User: What surface does the binder cover on this target, the COG1399 protein ACR from Mageeibacillus indolicus?

Target: MEVDVRKLIGIVGASMEIEVCEILSADRRSFEGIDLTEPVEVKARLTNKGEGRLCLTGRAKVTLTGECARCNTAVRQDLNVNLTAEYRPNCVPEITEDQSRPVDDESEIYAYCGHVVDLEQAVADRLLPSIPMRLLCSEDCRGLCPYCGANRNHADCRCAAERTMNNSPFGKLKNLLN

Starting binder: SEELRDLRRQLKFFLKRFREEEKYYEEKAFVNGDEEAREEFKDYERRYEFERRRLVRRILRARQ

Co-folded model of the target and the binder:
Amino acid sequence: MEVDVRKLIGIVGASMEIEVCEILSADRRSFEGIDLTEPVEVKARLTNKGEGRLCLTGRAKVTLTGECARCNTAVRQDLNVNLTAEYRPNCVPEITEDQSRPVDDESEIYAYCGHVVDLEQAVADRLLPSIPMRLLCSEDCRGLCPYCGANRNHADCRCAAERTMNNSPFGKLKNLLN
Amino acid sequence: SEELRDLRRQLKFFLKRFREEEKYYEEKAFVNGDEEAREEFKDYERRYEFERRRLVRRILRARQ
């Protein structure tokens, strides 16, 4: 997601609008079993704050695809996050990355060199942590029966009742007497 | 680095715990009723997502 900022660098207070739709690079789109295979839509603005500082504000959106964690049906869900970042020139050799970064997890400071700003890391830093731990087909999904596999959104089964009956001392005795 | 390895180990343990809790609440929902067990799990899930988000962000930064 490289952006040419030559028009912006020379004029403090200038801004430029950014609209891109790209798939993240392989090392940025895959994380701990998650793979963002859909294009990421970025609508943002870069503003020259002076002294080489460029402020990024906007939104990133991607469609998540997968299977419902409860009933395993196919799911598509939009993930939309805010982008807020500052780009600082890093052609100065005396600045270490650790000293130039806030400690907090919401750090929004990135480096650029020359006339190109790469948005990909800032976008990944906002998208990947925001991916939910599970996708659901609906908030009210009843899931699959853990014993028989029936989709409880469409059918009821007696596996829970039979399990309670058969696993209790009274349940086993009752079955033997009948 | 040592920090990155430690953070990844923390994330793996965290996700394993979440999956175990998920299984527990699925079975509990059959015994105690879907609504009550689902609400209890939503509270656990919210806390897990908060901590997961922080761990993922730290891992992504440590990889740079």
């Amino acid at each position: 997601m490289e952006v040419d900022v030559r028009k912006l660098i020379g004029i403090v207070g200038a801004s430029m609008e950014i609209e891109v739709c790209e798939i993240l690079s392989a090392d940025r789109r895959s994380f701990e079993g998650i793979d963002l295979t859909e294009p990421v839509e970025v609508k943002a603005r870069l503003t020259n704050k002076g002294e080489g500082r460029l402020c990024l504000t906007g939104r990133a959106k991607v469609t998540l695809t997968g299977e419902c964690a409860r009933c395993n049906t196919a799911v598509r869900q939009d993930l939309n996050v805010n982008l807020t970042a500052e780009y600082r020139p890093n052609c100065v050799p005396e600045i270490t990355e650790d000293q130039s970064r806030p400690v907090d997890d919401e750090s929004e400071i990135y480096a650029y060199c020359g006339h190109v700003v790469d948005l990909e890391q800032a976008v990944a830093d906002r998208l990947l942590p925001s991916i939910p731990m599970r996708l659901l087909c609906s908030e009210d999904c009843r899931g699959l029966c853990p014993y028989c596999g029936a989709n409880r959104n469409h059918a009821d089964c007696r596996c829970a009742a039979e399990r309670t009956m058969n696993n209790s001392p009274f349940g086993k005795l009752k079955n033997l007497l009948n | 680095s040592e920090e990155l390895r430690d953070l990844r180990r923390q994330l793996k343990f965290f996700l394993k715990r979440f999956r175990e809790e998920e299984k527990y609440y699925e079975e509990k929902a059959f015994v105690n009723g879907d609504e009550e067990a689902r609400e209890e799990f939503k509270d656990y899930e919210r806390r897990y997502e908060f901590e997961r988000r922080r761990l993922v962000r730290r891992i992504l930064r440590a990889r740079q």

Expert: The binder's two helices lie across a largely nonpolar patch formed by target Phe31 and the stretch from Leu128 to Met133, with target Arg70, Arg134 and Arg152 further along. All structures and binding effects here are computed predictions, not experimental findings.

User: How does a variant with binder mutations Phe18 to Tyr, Glu45 to Gly and Arg61 to Leu do?

Expert: Predicted affinity decreases, and no reliable pose emerges. Originally, Phe18 rests on target Met133, Glu45 forms a salt bridge with target Arg134, and Arg61 grazes target Ser107 and Glu108. Glycine removes that bridge and may loosen the second helix, but the three effects cannot be separated.

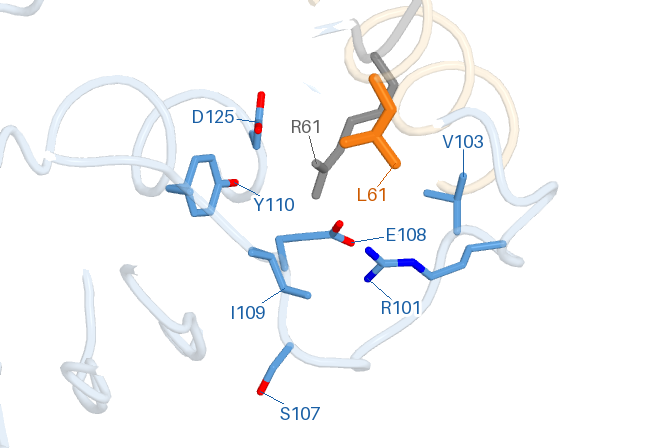
Binder Arg61 to Leu near target Ser107 and Glu108, with the old side chain gray, the new one orange and target residues blue. These views use one predicted model apiece and draw its polar contacts as dashes; the text follows the consensus of the predictions, so the two can differ.

User: What about Leu11 to Met, Phe41 to Trp and Ile59 to Thr?

Expert: This variant comes out far behind in the prediction, with its placement uncertain. In the starting design, Leu11 and Ile59 lie against target Phe31, and Phe41 against target Arg134. A polar threonine could weaken the cover over Phe31, or tryptophan could crowd Arg134.

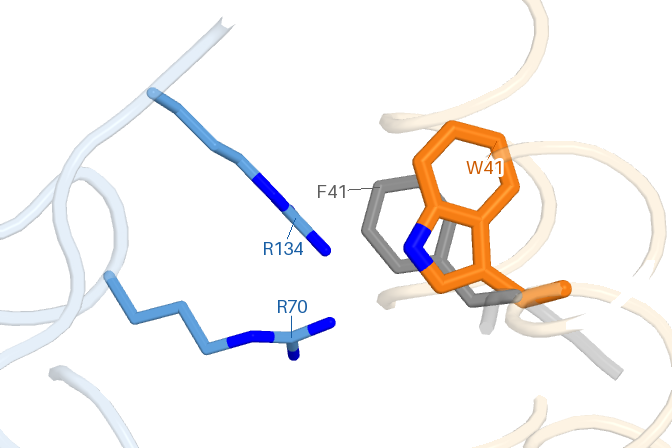
Binder Phe41 to Trp, with target Arg70 and Arg134.

User: And Leu15 to Phe, Phe30 to Val and Asp34 to Thr?

Expert: The combination is predicted to be damaging. Position 15 skims target Met133 either way. Phe30 spans target Cys145, Pro146, Arg152 and Ala160, whereas valine reaches only Arg152, and Thr34 loses the aspartate's salt bridge to that arginine. Reduced contact at this end may explain the result.

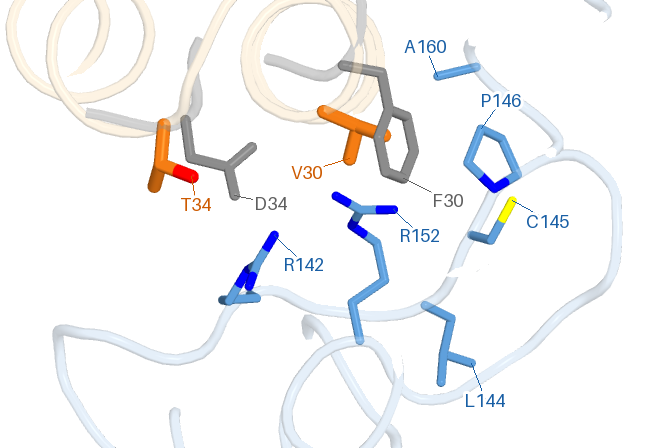
Binder Phe30 to Val and Asp34 to Thr near target Cys145, Pro146, Arg152 and Ala160.

User: What happens with Leu11 to Arg, Glu45 to Gln and Gln64 to Trp?

Expert: Predicted affinity falls. Arg11 gains a salt bridge to target Glu32 and Trp64 a hydrogen bond to target Gln121, but the leucine's packing on target Phe31 and the bridge from Glu45 to target Arg134 disappear. The new contacts apparently do not repay the losses.

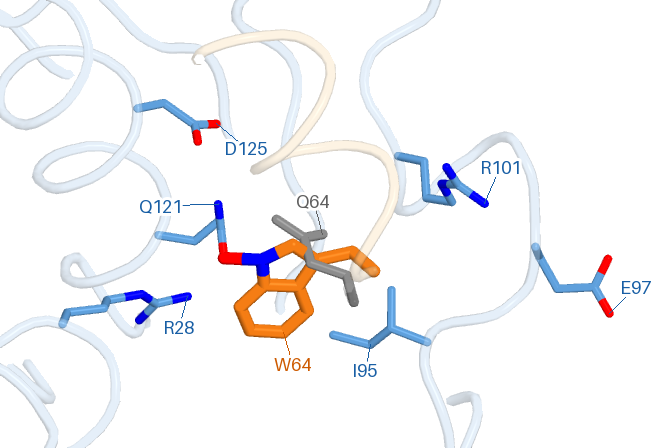
Binder Gln64 to Trp near target Gln121 and Asp125.

User: How about Leu60 to Trp alone?

Expert: It is predicted to be severely damaging and leaves no dependable pose. Leu60, late in the second helix, fits against target Phe31, Leu128 and Pro129. Tryptophan is probably too bulky for that space.

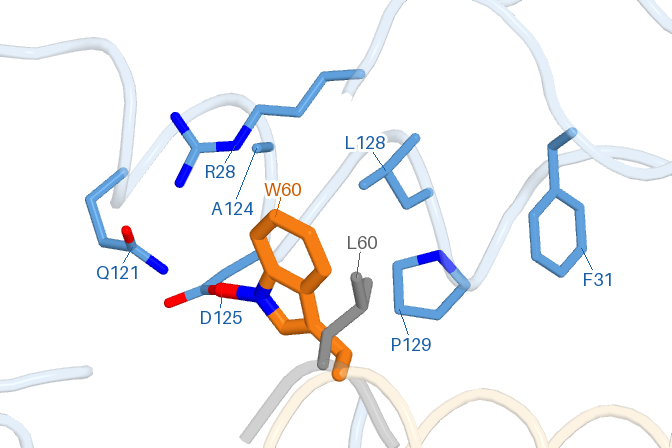
Binder Leu60 to Trp among target Phe31, Leu128 and Pro129.

User: What does Glu49 to Gln do?

Expert: Predicted affinity increases greatly, making this variant the current lead. Midway along the second helix, Glu49 hydrogen bonds to the backbone of target Met133. Glutamine keeps that bond, adds one to the backbone of target Ile131 and nestles against Pro132. Its amide can both donate and accept hydrogen bonds, which likely suits exposed backbone better than a charged carboxylate that only accepts.

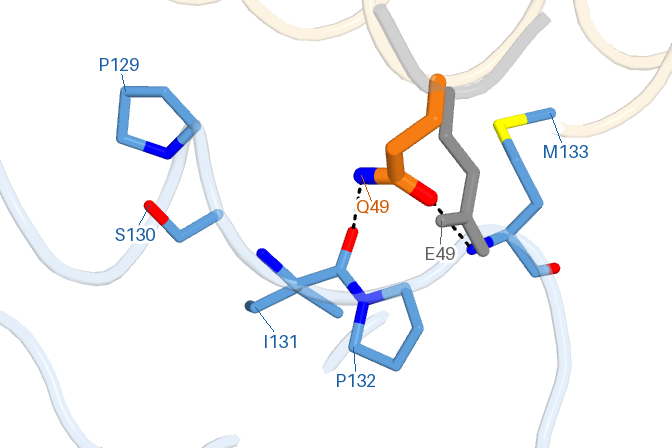
Binder Glu49 to Gln beside target Ile131, Pro132 and Met133.

User: Building on that, what about Phe18 to Ile, Glu22 to Ala and Arg61 to Tyr?

Expert: The variant falls far behind the current lead in the prediction and cannot be placed with confidence. It replaces the ring on target Met133 and removes Glu22's salt bridge to target Arg134. Either seems likelier to matter than Arg61, which only brushes target Arg101 and Pro102.

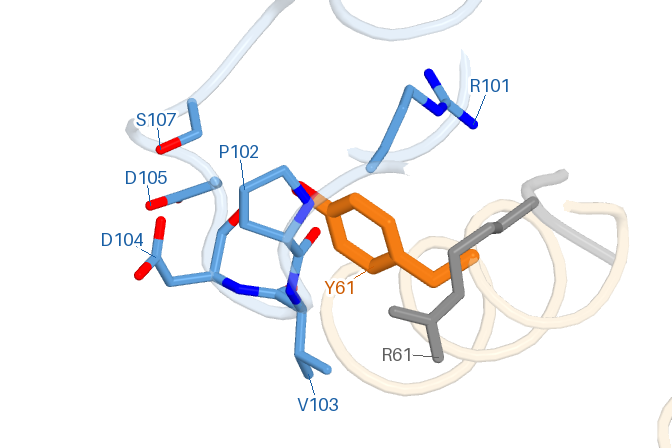
Binder Arg61 to Tyr near target Arg101 and Pro102, with the variant laid onto the earlier design's pose.

User: And Arg52 to Gln?

Expert: Predicted affinity decreases. Arg52 hydrogen bonds to the backbone of target Leu128, Pro129 and Ile131, while glutamine retains only the Ile131 bond, along with packing on Met133. Arginine's reach and fan of donors seem better suited to these carbonyls.

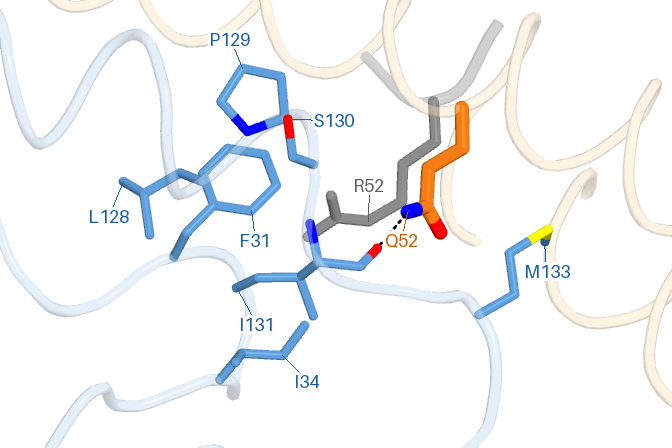
Binder Arg52 to Gln near target Leu128, Pro129, Ile131 and Met133.

User: How does Arg38 to Lys fare?

Expert: It is predicted to be highly damaging, although the charge is unchanged. Early in the second helix, Arg38 leans on target Arg70 despite their like charges and hydrogen bonds to the backbone of target Cys141 and Arg142. Lysine makes no lasting contact, suggesting that the flat guanidinium group is what counts.

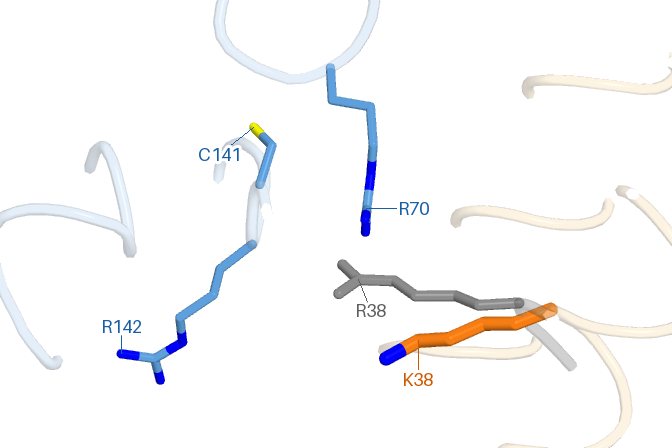
Binder Arg38 to Lys, with target Arg70, Cys141 and Arg142.

User: What about Gln49 to Arg?

Expert: Predicted affinity drops sharply. The backbone bonds to target Ile131 and Met133 vanish, leaving a glancing touch on Met133, and binder Arg38 loses contacts too. Arginine has donors but is probably too long here, and it lacks glutamine's acceptor.

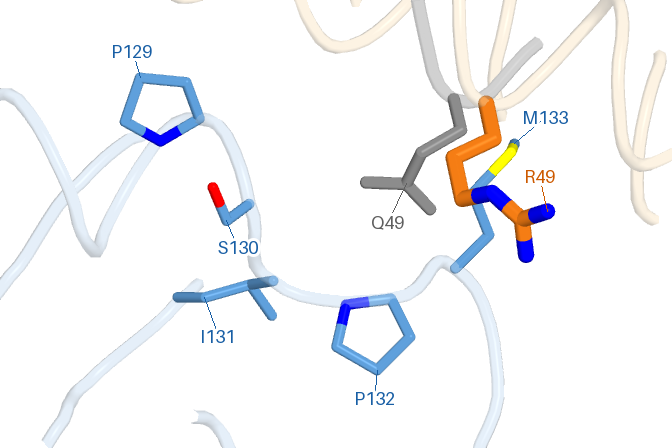
Binder Gln49 to Arg beside target Ile131, Pro132 and Met133.

User: And Glu22 to Leu?

Expert: This one comes out behind in the prediction. Leucine lies against target Arg134 but cannot replace the salt bridge from the first helix. Binder Arg38 also loses its hold on target Arg70, Cys141 and Arg142, so the charge pair may help seat this whole end.

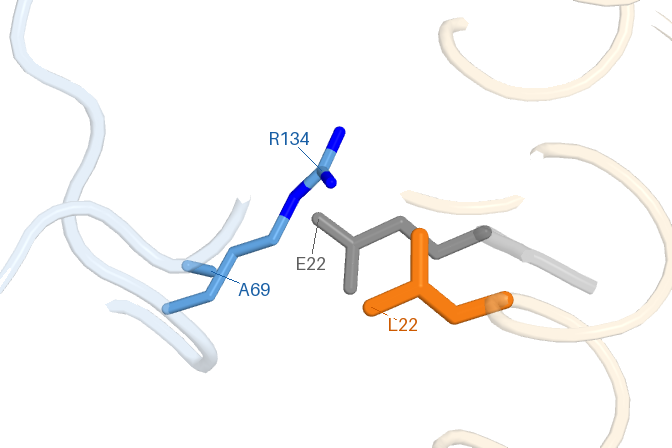
Binder Glu22 to Leu near target Ala69 and Arg134.

User: What comes of Phe14 to Leu, Leu15 to Tyr and Glu26 to Val?

Expert: Together they are predicted to be advantageous, and all three join Gln49 in the current lead. Position 14 still grazes target Met133 and position 15 still rests on it. Val26 gives up salt bridges to target Arg70 and Arg134 and packs against Arg70 and Arg142. The binder shifts, bringing its Glu22 onto Arg70 and its Phe30 off target Cys145 and Pro146. The new seating may be responsible, but no single mutation can take the credit.

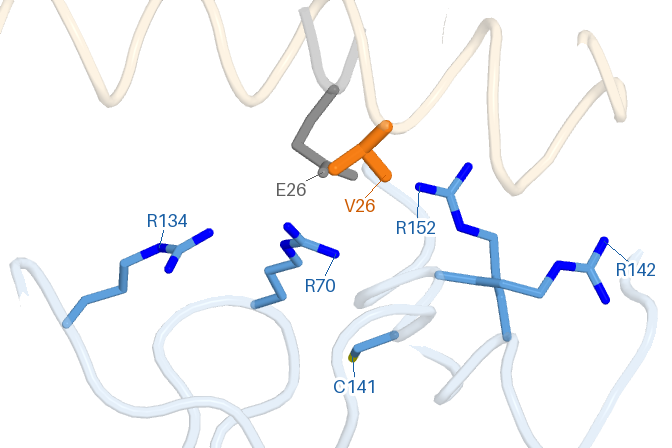
Binder Glu26 to Val among target Arg70, Arg134 and Arg142.

User: What about Tyr48 to Ala?

Expert: Predicted affinity increases, so Ala48 is carried forward in the current lead. Both side chains make only marginal contact with target Met133. Elsewhere, binder Leu14 settles onto Met133, while Tyr15 and Arg19 engage target Glu32. Removing the ring may give the first helix room to settle.

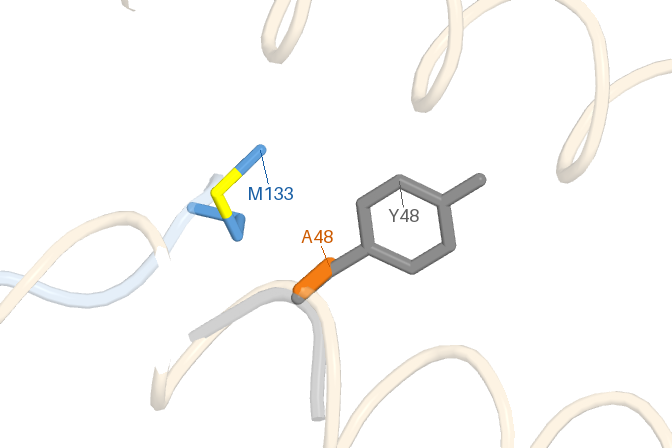
Binder Tyr48 to Ala beside target Met133.

User: And Phe30 to Tyr?

Expert: It is predicted to be tolerated, with about the same result, so the current lead keeps Phe30. The ring stays on target Arg142 and exchanges contact with target Asp140 for Arg152. The added hydroxyl brings no evident benefit.

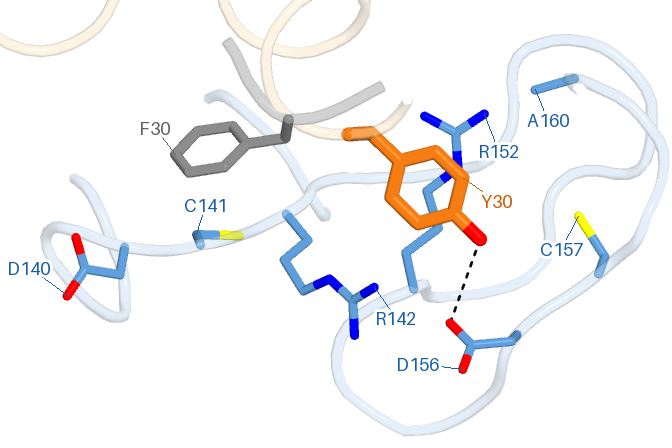
Binder Phe30 to Tyr near target Asp140, Arg142 and Arg152.

User: What does Phe13 to Glu do?

Expert: Predicted affinity is essentially unchanged, and the mutation is not kept. Neither side chain has a persistent contact with the target, which probably explains why so different a residue is tolerated.

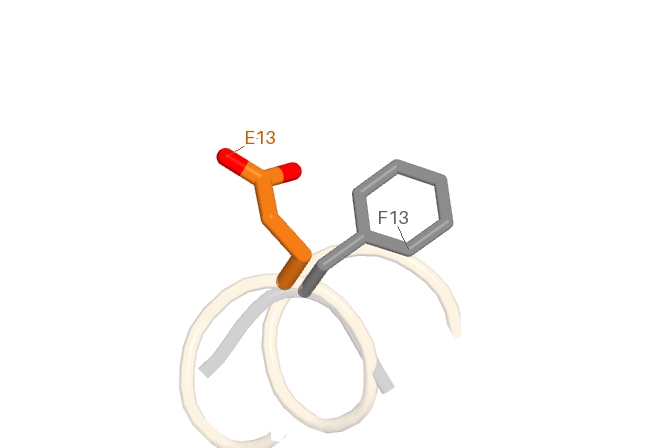
Binder Phe13 to Glu, with no target residue close enough to be drawn.

User: How about Arg38 to Val, Arg52 to Ile and Val56 to Met?

Expert: The variant comes out far behind in the prediction. Val38 loses the salt bridge that Arg38 now makes with target Asp140. Ile52 still touches target Met133 but cannot hydrogen bond to the nearby backbone, while Met56 keeps valine's contacts with target Leu128 and Pro129. The pose shifts. Losing the arginines is the likely cause, consistent with their single mutations.

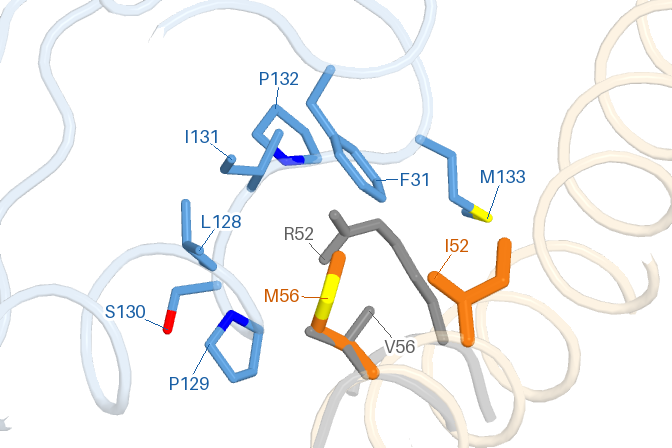
Binder Arg52 to Ile and Val56 to Met near target Leu128, Pro129, Ile131 and Met133.

User: Which design is best overall, and what does this target want?

Expert: The best carries Phe14 to Leu, Leu15 to Tyr, Glu26 to Val, Tyr48 to Ala and Glu49 to Gln. It comes out far ahead of the start in the prediction, with a confidently modelled interface.

Final binder: SEELRDLRRQLKFLYKRFREEEKYYVEKAFVNGDEEAREEFKDYERRAQFERRRLVRRILRARQ

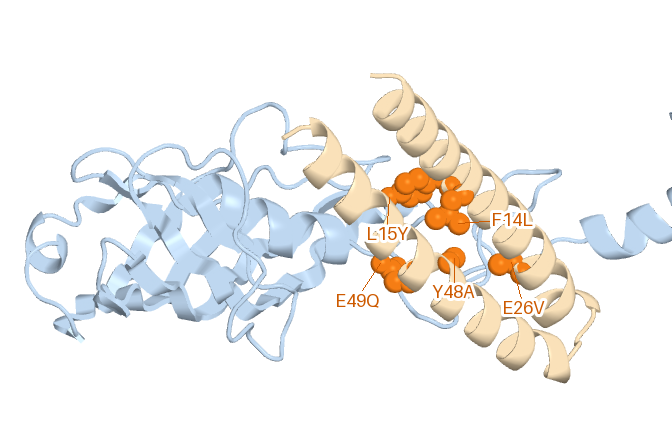
The final complex, with the target pale blue, the binder pale orange and side chains that differ from the start as orange spheres.

The predictions favor binder side chains that hydrogen bond to the target's backbone from Leu128 to Met133: a neutral amide at 49 and arginine at 52. Around them, binder Leu14, Tyr15 and Phe18 cover target Met133, and Val56 and Leu60 cover target Leu128 and Pro129, though only Leu60 is tested alone. Position 48 does better small.

Toward the target's arginines, the predictions favor glutamate at binder 22, and probably 45, to pair with Arg134, along with Arg38 and an aromatic ring at 30. They disfavor a large ring at 60, either glutamate or arginine at 49, and replacing Arg38 or Arg52, even with a similar polar side chain.